# Side-chain edits to a minibinder for a DtxR family repressor

The target, an iron (metal) dependent repressor of the DtxR family from Archaeoglobales: MERVEEYLEAILDIQEKEKRVVRTSDIAKRLNVKPSSVTEMFIKLKDMGYVDYVPYRGVVLTEDGRRIAEKIKRYYKIFEKFFKFLGVDEEKAKELSCELEHHADEKVVERICTIISSVCDICDECKFEELPLSEAGKGKYVVLIAPKSAKDLIKVGDRIEVIENNDTIKIKVGEEIFELSKDFGKKIIVRKA

The starting design, a 63-residue minibinder with three helices: SEEFKKELIEIIRNQELDEEEKDIKLKAASFFLYVLAGGSPDPEEEAEEINEELDRIREEFDQ

A model of the two together, with the target as the first chain:
């Protein structure tokens, strides 16, 4: 599947840039592989329903093939932003992202997006139901992120209930009730349970 | 991947960031390393293991 995804991503890039059917030579040059290997892969991609073969011209992505290629490009961009957010230098971030884009699943990528949501501009239409505890209304939540200073109170995965959120935040964890400052609550990320 | 973990921690430690920003980045790195080691990205499924890994990484960061 990784090799299939590499081809689909390359086809999308050339198709978008050149606005034409993608030829065997285009991909052979892009991926630094033999034309015969590209021809074999084009046949496989057609059989999988990811490309349409245009006789004497090359291939174009089907809707299904495009969906996969766009997903992989999105994963790459999210990983790249994530590593840059961590402070990894640009060249290393690109290298790691290129390696990881084929091994991620949507759940992993969603969690990365929530972690970097304050600095991420990639997933405007994919905002999830997560928020800082300081902004949470009354209700039940699951803790997604908690600072080191909170380790004696809450942990990732804990189910908590927000009782009040006014000048301070009252939460129930198990049978215990805690009162937190708004500033402390800004460091805790939750989602509705 | 113990070397990769140390590299990420050092990258975060060496940045000119306040305590809150370092803590956020450390958590992001910890979660990623946990998932990279084969852990579930869903805290409801593997919360205990996630929390143990976070504690380990926090201890290393403070050294």
């Amino acid at each position: 599947m990784e090799r299939v995804e590499e081809y689909l991503e390359a086809i999308l890039d050339i198709q978008e840039k050149e606005k034409r059917v993608v030829r065997t030579s285009d991909i052979a040059k892009r991926l630094n592989v033999k034309p015969s290997s590209v021809t074999e892969m084009f046949i496989k991609l057609k059989d999988m329903g990811y490309v349409d073969y245009v006789p004497y011209r090359g291939v174009v992505l089907t809707e299904d093939g495009r969906r996969i290629a766009e997903k992989i490009k999105r994963y790459y961009k999210i990983f790249e932003k994530f590593f840059k957010f961590l402070g990894v230098d640009e060249e290393k971030a690109k290298e790691l992202s290129c390696e990881l884009e084929h091994h991620a699943d949507e759940k992993v990528v969603e969690r990365i997006c929530t972690i970097i949501s304050s600095v991420c501009d990639i997933c405007d239409e994919c905002k999830f139901e997560e928020l800082p505890l300081s902004e949470a209304g009354k209700g039940k939540y699951v803790v997604l992120i908690a600072p080191k200073s909170a380790k004696d109170l809450i942990k990732v995965g804990d189910r908590i209930e927000v009782i009040e959120n006014n000048d301070t935040i009252k939460i129930k964890v198990g049978e215990e009730i805690f009162e937190l400052s708004k500033d402390f609550g800004k460091k805790i990320i939750v989602r509705k349970a | 991947s113990e070397e990769f973990k140390k590299e990420l921690i050092e990258i975060i430690r060496n940045q000119e960031l306040d305590e809150e920003e370092k803590d956020i980045k450390l958590k992001a790195a910890s979660f990623f390393l946990y998932v990279l080691a084969g852990g579930s990205p869903d805290p409801e499924e593997e919360a205990e293991e996630i929390n143990e890994e976070l504690d380990r990484i926090r201890e290393e960061f403070d050294q």

Binder helix 2 lies across a hydrophobic patch formed by target F82, F83, L86, L100, V108 and I115. Helix 1 and the following loop sit beside target L86, G87, V88 and L96. The second loop meets target K107, R111 and R191, and helix 3 reaches target K148 and V156.

All structures and binding outcomes here are computer predictions, not measurements. Each design is compared with the working design, the best one up to that point.

## L8H

Binder L8, in helix 1, grazes target L86 and V88. Histidine here is predicted to be harmful. The variant cannot be placed reliably on the target, perhaps because a polar ring suits these aliphatic neighbours poorly.

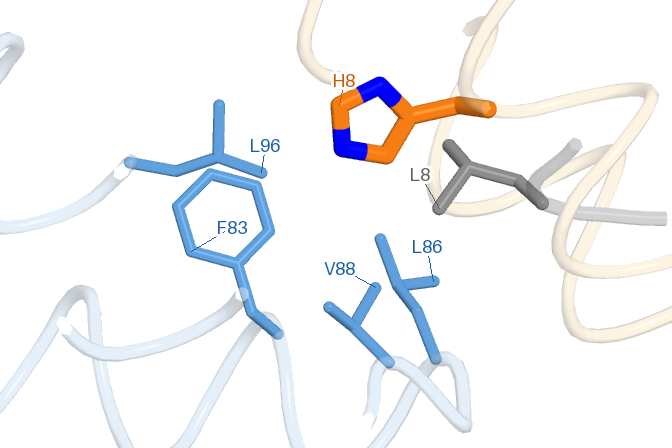
L8H near target F83, L86, V88 and L96, with the old side chain gray, the new one orange and target residues blue. Here and below, any dashes link polar atoms that lie close in one sampled model; some don't hold up in repeat predictions, and the text doesn't count them.

## I50F

In helix 3, binder I50 rests against target V156. Phenylalanine is expected to enhance affinity, and I50F enters the working design. The ring contacts target I145, while binder N51 takes up V156 and hydrogen bonds to the target L144 backbone. The larger side chain may seat helix 3 better against the target's strands.

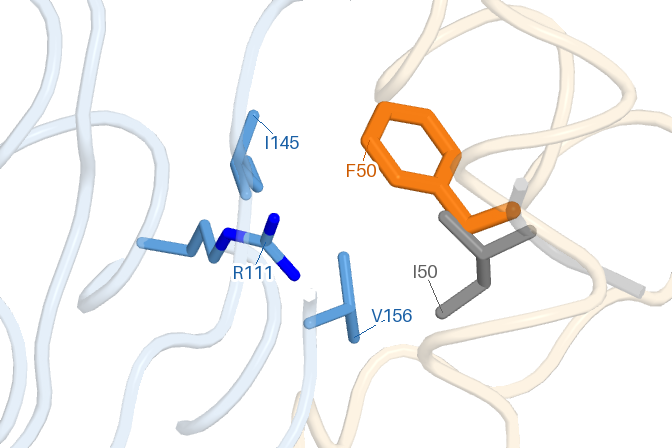
I50F with target R111, I145 and V156.

## E20R

Binder E20, in helix 2, forms a salt bridge with target K187 but also lies near the like-charged D183. Reversing its charge is expected to reduce affinity. Arginine finds no lasting partner, which suggests that pairing with K187 outweighs any repulsion from D183.

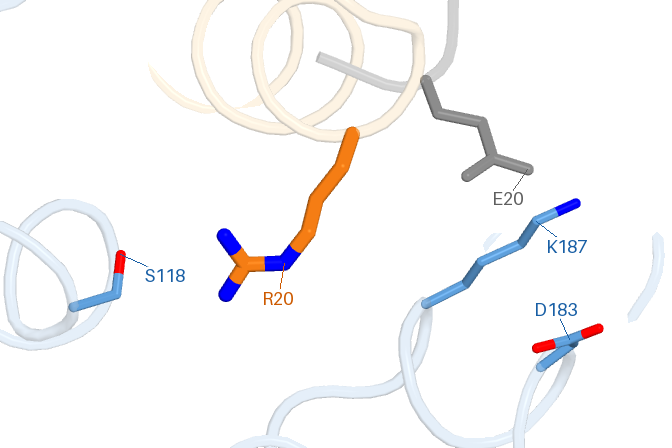
E20R with target S118, D183 and K187.

## Q15W

From the binder's first loop, Q15 hydrogen bonds to the backbone of target L86. Tryptophan is predicted to be very harmful, and no dependable binding arrangement emerges. The bulky indole probably cannot reproduce the bond made by the slender amide.

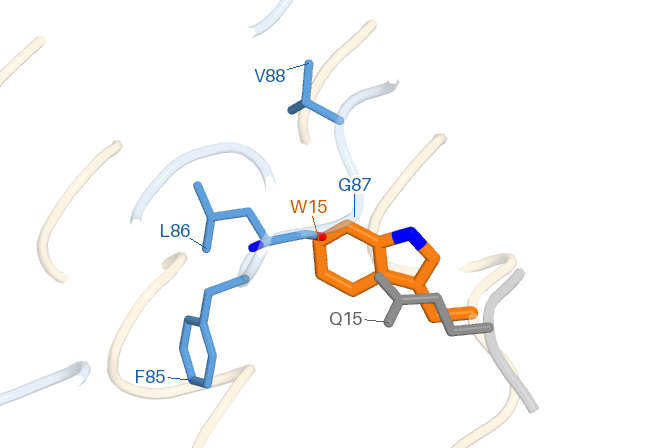
Q15W laid onto the earlier design's pose, with target F85, L86, G87 and V88.

## N51V

Binder N51, in helix 3, hydrogen bonds to the backbone of target L144 and A146 and touches V156. The change to valine is expected to reduce affinity. V51 holds no stable contact, and binder D55 and R58 lose their packing against target K148 and P147, respectively. A nonpolar, beta-branched residue may suit neither this helix nor the polar backbone opposite.

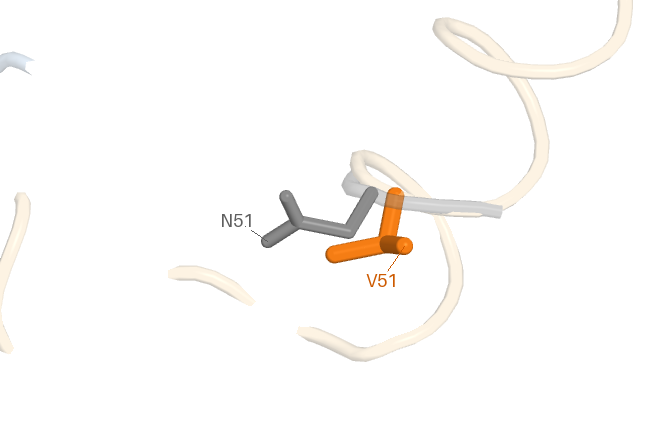
N51V, with the old binder laid onto the new pose.

## K25W

In helix 2, binder K25 lies against target F85 and hydrogen bonds to its backbone. A large reduction in affinity is expected with tryptophan. The binder's placement becomes uncertain, plausibly because a rigid ring cannot reach the backbone as lysine's flexible chain does.

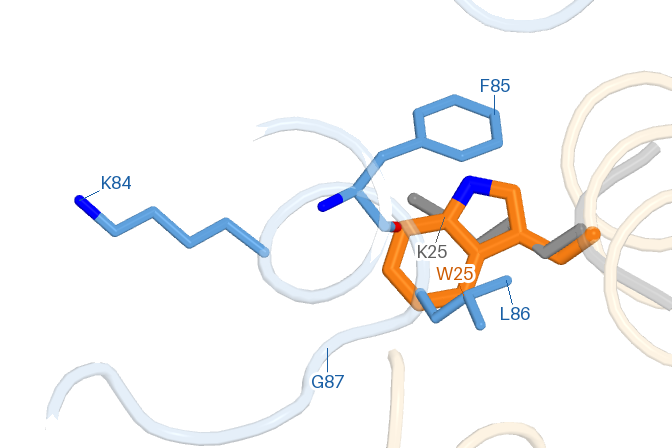
K25W laid onto the earlier design's pose, with target K84, F85, L86 and G87.

## D42I

Binder D42, in the second loop, pairs with the charge of target K107. Isoleucine is predicted to be very harmful. It only brushes target R111, and the binder shifts, separating its P43 from target L144 and its F50 from I145. Either the missing charge or a branched hydrophobic residue in the loop could be responsible.

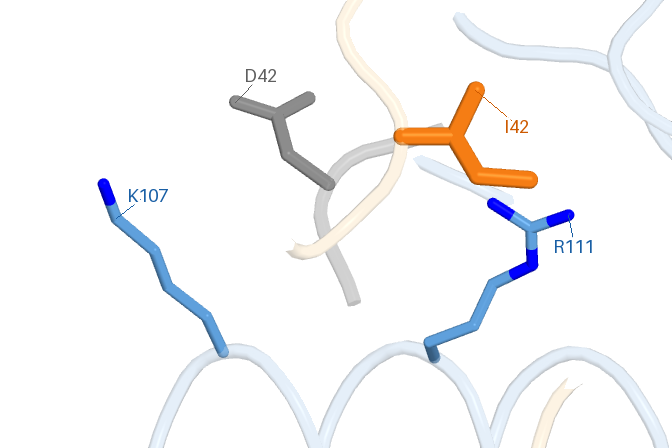
D42I with target K107 and R111.

## E59D

In helix 3, binder E59 makes a salt bridge with target K148. Shortening it to aspartate is predicted to be harmless, but offers no gain and is not kept. D59 has no persistent contact, so this bridge appears dispensable.

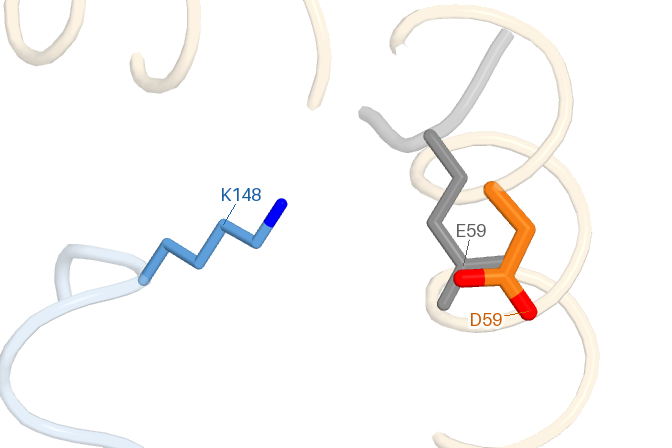
E59D with target K148.

## D42A

This edit trims binder D42, the partner of target K107, to alanine. Affinity is expected to stay about the same, and the working design keeps D42. Alanine makes no steady contact, and the binder again shifts. Since the bridge can go at little cost, isoleucine's penalty more likely comes from its bulk or branching.

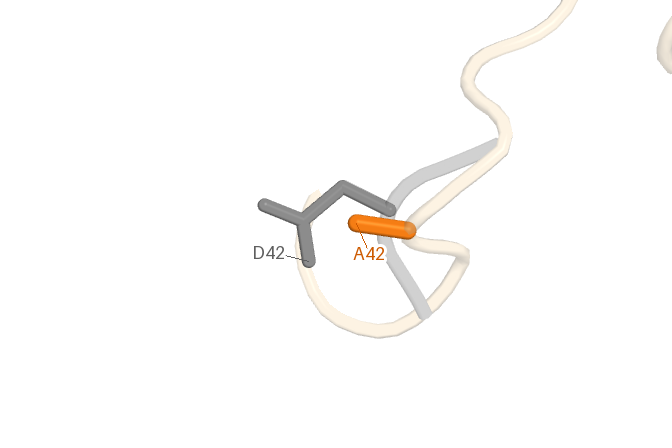
D42A, with the old binder laid onto the new pose.

## A28Y

Binder A28, in helix 2, sits against target F82. Tyrosine is predicted to be harmful. The ring reaches target I115 and I145, but the binder moves and its F50 loses I145. The position probably has too little room for a large side chain.

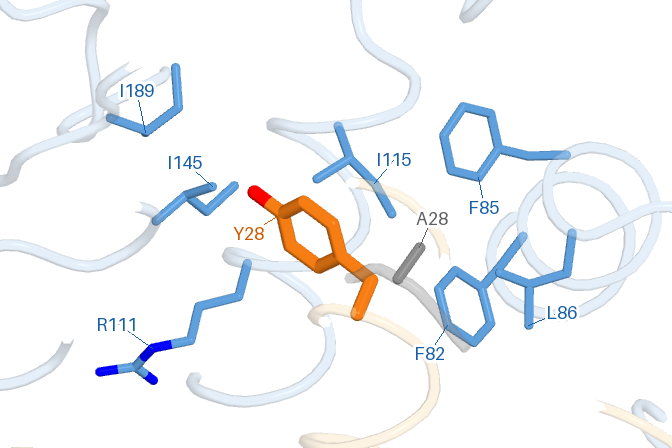
A28Y with target residues including F82, L86, I115 and I145.

## F31Q/N51Q

Binder F31, in helix 2, contacts target V108, R111, I112 and I115, while N51 bonds to the backbone of target L144 and A146. Changing both to glutamine is predicted to be harmless but no better, so neither is kept. Q31 touches target I115 and I145, and Q51 retains the A146 bond. Gains elsewhere, including a salt bridge from binder E7 to target K92, may offset the lost aromatic packing.

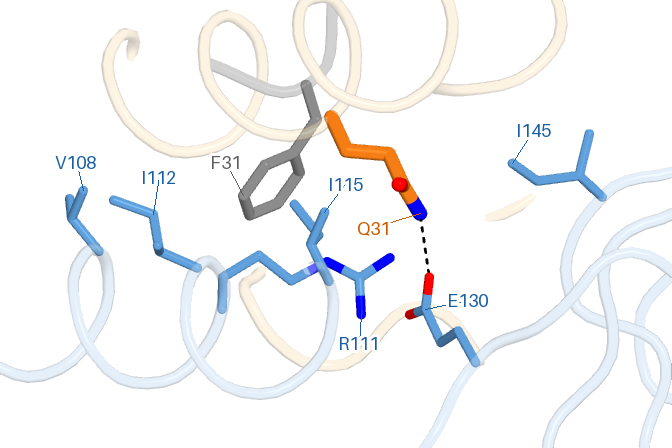
F31Q with target residues including V108, R111, I115 and I145.

## K25G

Glycine removes the side chain with which binder K25 holds target F85. The edit is expected to reduce affinity sharply, and the complex has no well-defined arrangement. Glycine may also loosen helix 2, but the similar result with tryptophan points to lysine's own reach and hydrogen bond.

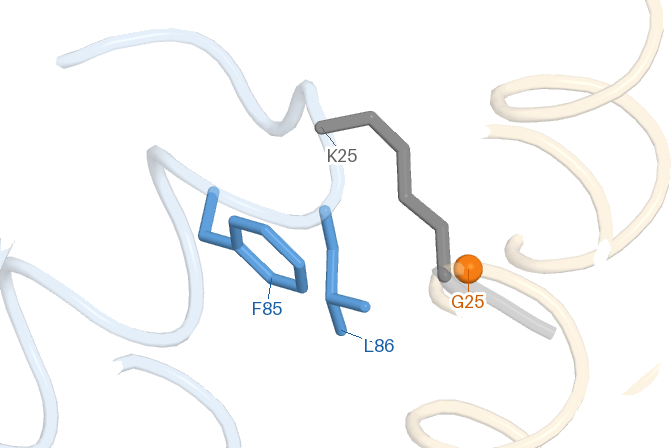
K25G laid onto the earlier design's pose, with target F85 and L86.

## K27N

In the working design, K27 of helix 2 hydrogen bonds to the backbone of target K186 and K187. Asparagine is predicted to be helpful and is carried forward with I50F. N27 bonds to the target A146 backbone instead. The binder repositions, adding hydrogen bonds from its D23 to the target K148 backbone and from its P41 backbone to target R111, while losing salt bridges to K107 and R191. The shorter, neutral amide may let helix 2 settle closer to this lysine-rich surface.

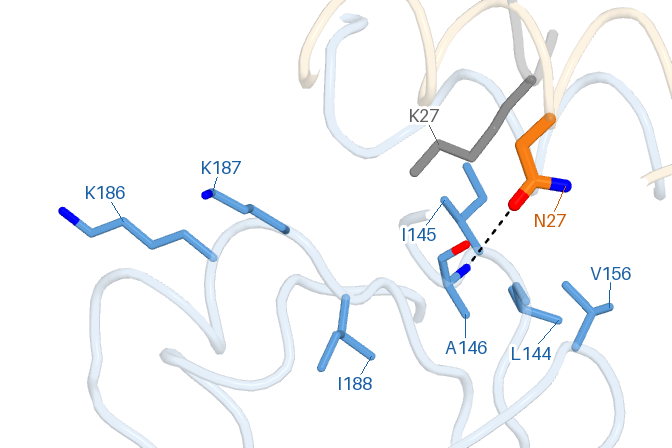
K27N with target residues including I145, A146, K186 and K187.

## N51Q

Binder N51 now touches target K155 and bonds to the V156 backbone. Little change in affinity is expected from glutamine, and N51 stays. Q51 keeps only the K155 contact, which suggests that polarity or helix compatibility matters more here than any particular hydrogen bond.

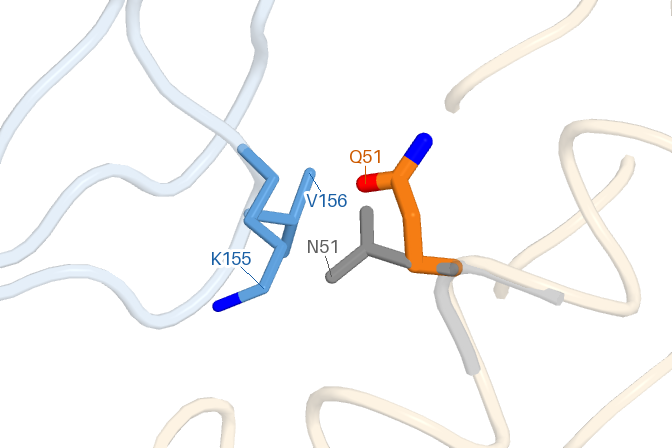
N51Q with target K155 and V156.

## F32Y

Binder F32, in helix 2, nestles among target F82, F83 and L100. Adding a hydroxyl is predicted to be harmless, with no gain, so F32 remains. Tyrosine meets the same residues, implying that the aromatic ring does the work.

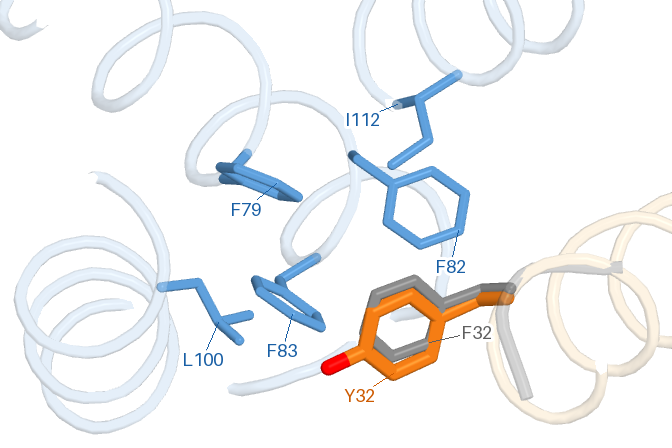
F32Y with target F79, F82, F83, L100 and I112.

## F4L/F31Q

Binder F4, in helix 1, leans on target L96, and binder F31 lies against target R111 and I115. Together the edits are expected to enhance affinity, and both join the working design. L4 still touches L96. Q31 keeps I115 and adds hydrogen bonds to R111 and the target L144 backbone, while binder F32 and V35 gain packing. Glutamine plausibly suits this boundary between hydrophobic and polar surface, but neither edit is tested alone, so the credit belongs to the pair.

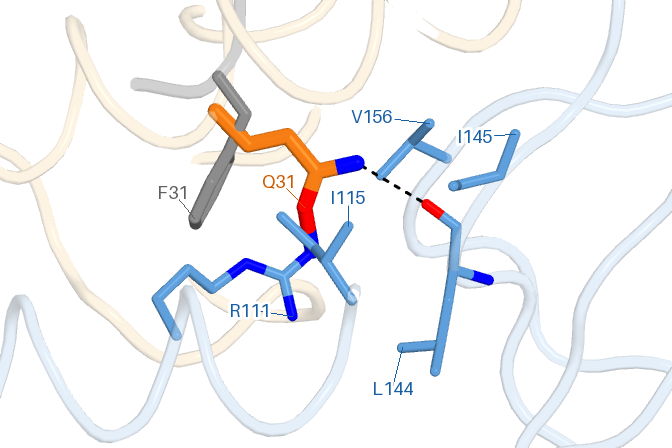
F31Q with target R111, I115, L144, I145 and V156.

## R58K

In helix 3, binder R58 hydrogen bonds to the target A146 backbone and lies along K148. Although it keeps the charge, lysine is predicted to be harmful. It only skims those residues, so arginine's longer reach and guanidinium group probably matter.

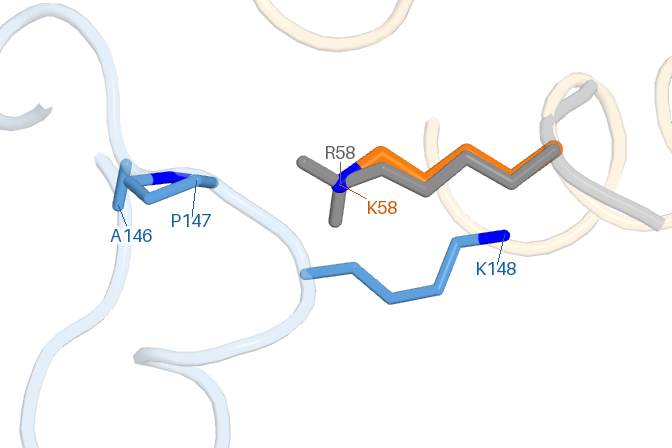
R58K with target A146, P147 and K148.

## N27Y/L36M

In helix 2, binder N27 touches target I145 and bonds to the A146 backbone, while binder L36 contacts target L100. The pair of edits is expected to reduce affinity and is not kept. Y27 bonds to target R111 and the L144 backbone and lies against I145 and V156, while binder Q31 loses its L144 bond. M36 makes only glancing contact with target L100 and V108. Competition for L144, looser packing at position 36, or both could explain the loss.

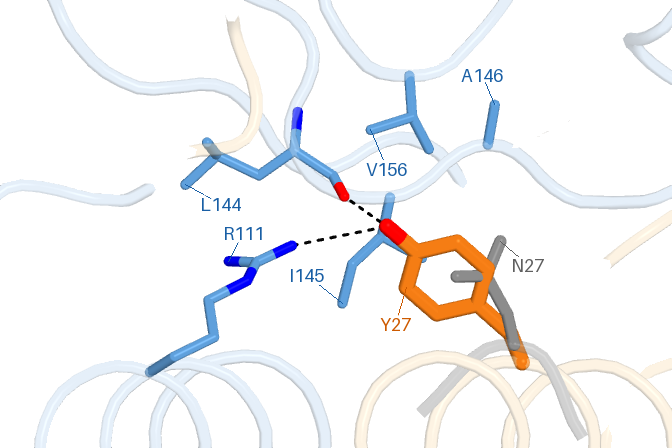
N27Y with target R111, L144, I145, A146 and V156.

## F4L/K27N/F31Q/I50F

The best design overall carries these edits, which together are expected to enhance affinity greatly over the start.

Its sequence: SEELKKELIEIIRNQELDEEEKDIKLNAASQFLYVLAGGSPDPEEEAEEFNEELDRIREEFDQ

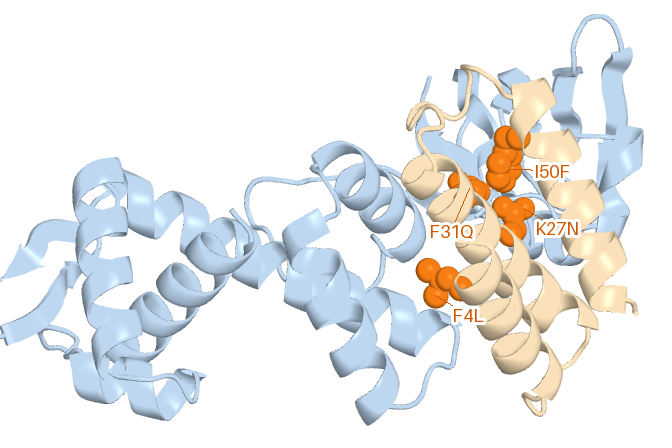
The final complex, with the target pale blue, the binder pale orange and side chains that differ from the start as orange spheres.

The predictions favor a hydrophobic centre ringed by hydrogen bonds to the target's backbone. At the centre, binder position 32 takes an aromatic ring, phenylalanine or tyrosine, against target F82, F83 and L100. Leucine is preferred to histidine at binder position 8, alanine to tyrosine at 28, and phenylalanine to isoleucine at 50.

Around it, the favored polar side chains have the length to reach the target's backbone: binder Q15 to L86, K25 to F85, and N27 and R58 to A146. Binder Q31, favored in combination with L4, does the same at target L144. Binder position 20 prefers glutamate to arginine, and 51 accepts either amide, while the salt bridges from 42 and 59 appear optional.

The predictions weigh most heavily against tryptophan at binder positions 15 or 25, glycine at 25 and isoleucine at 42. They also disfavor valine at 51, lysine at 58 and the N27Y/L36M pair.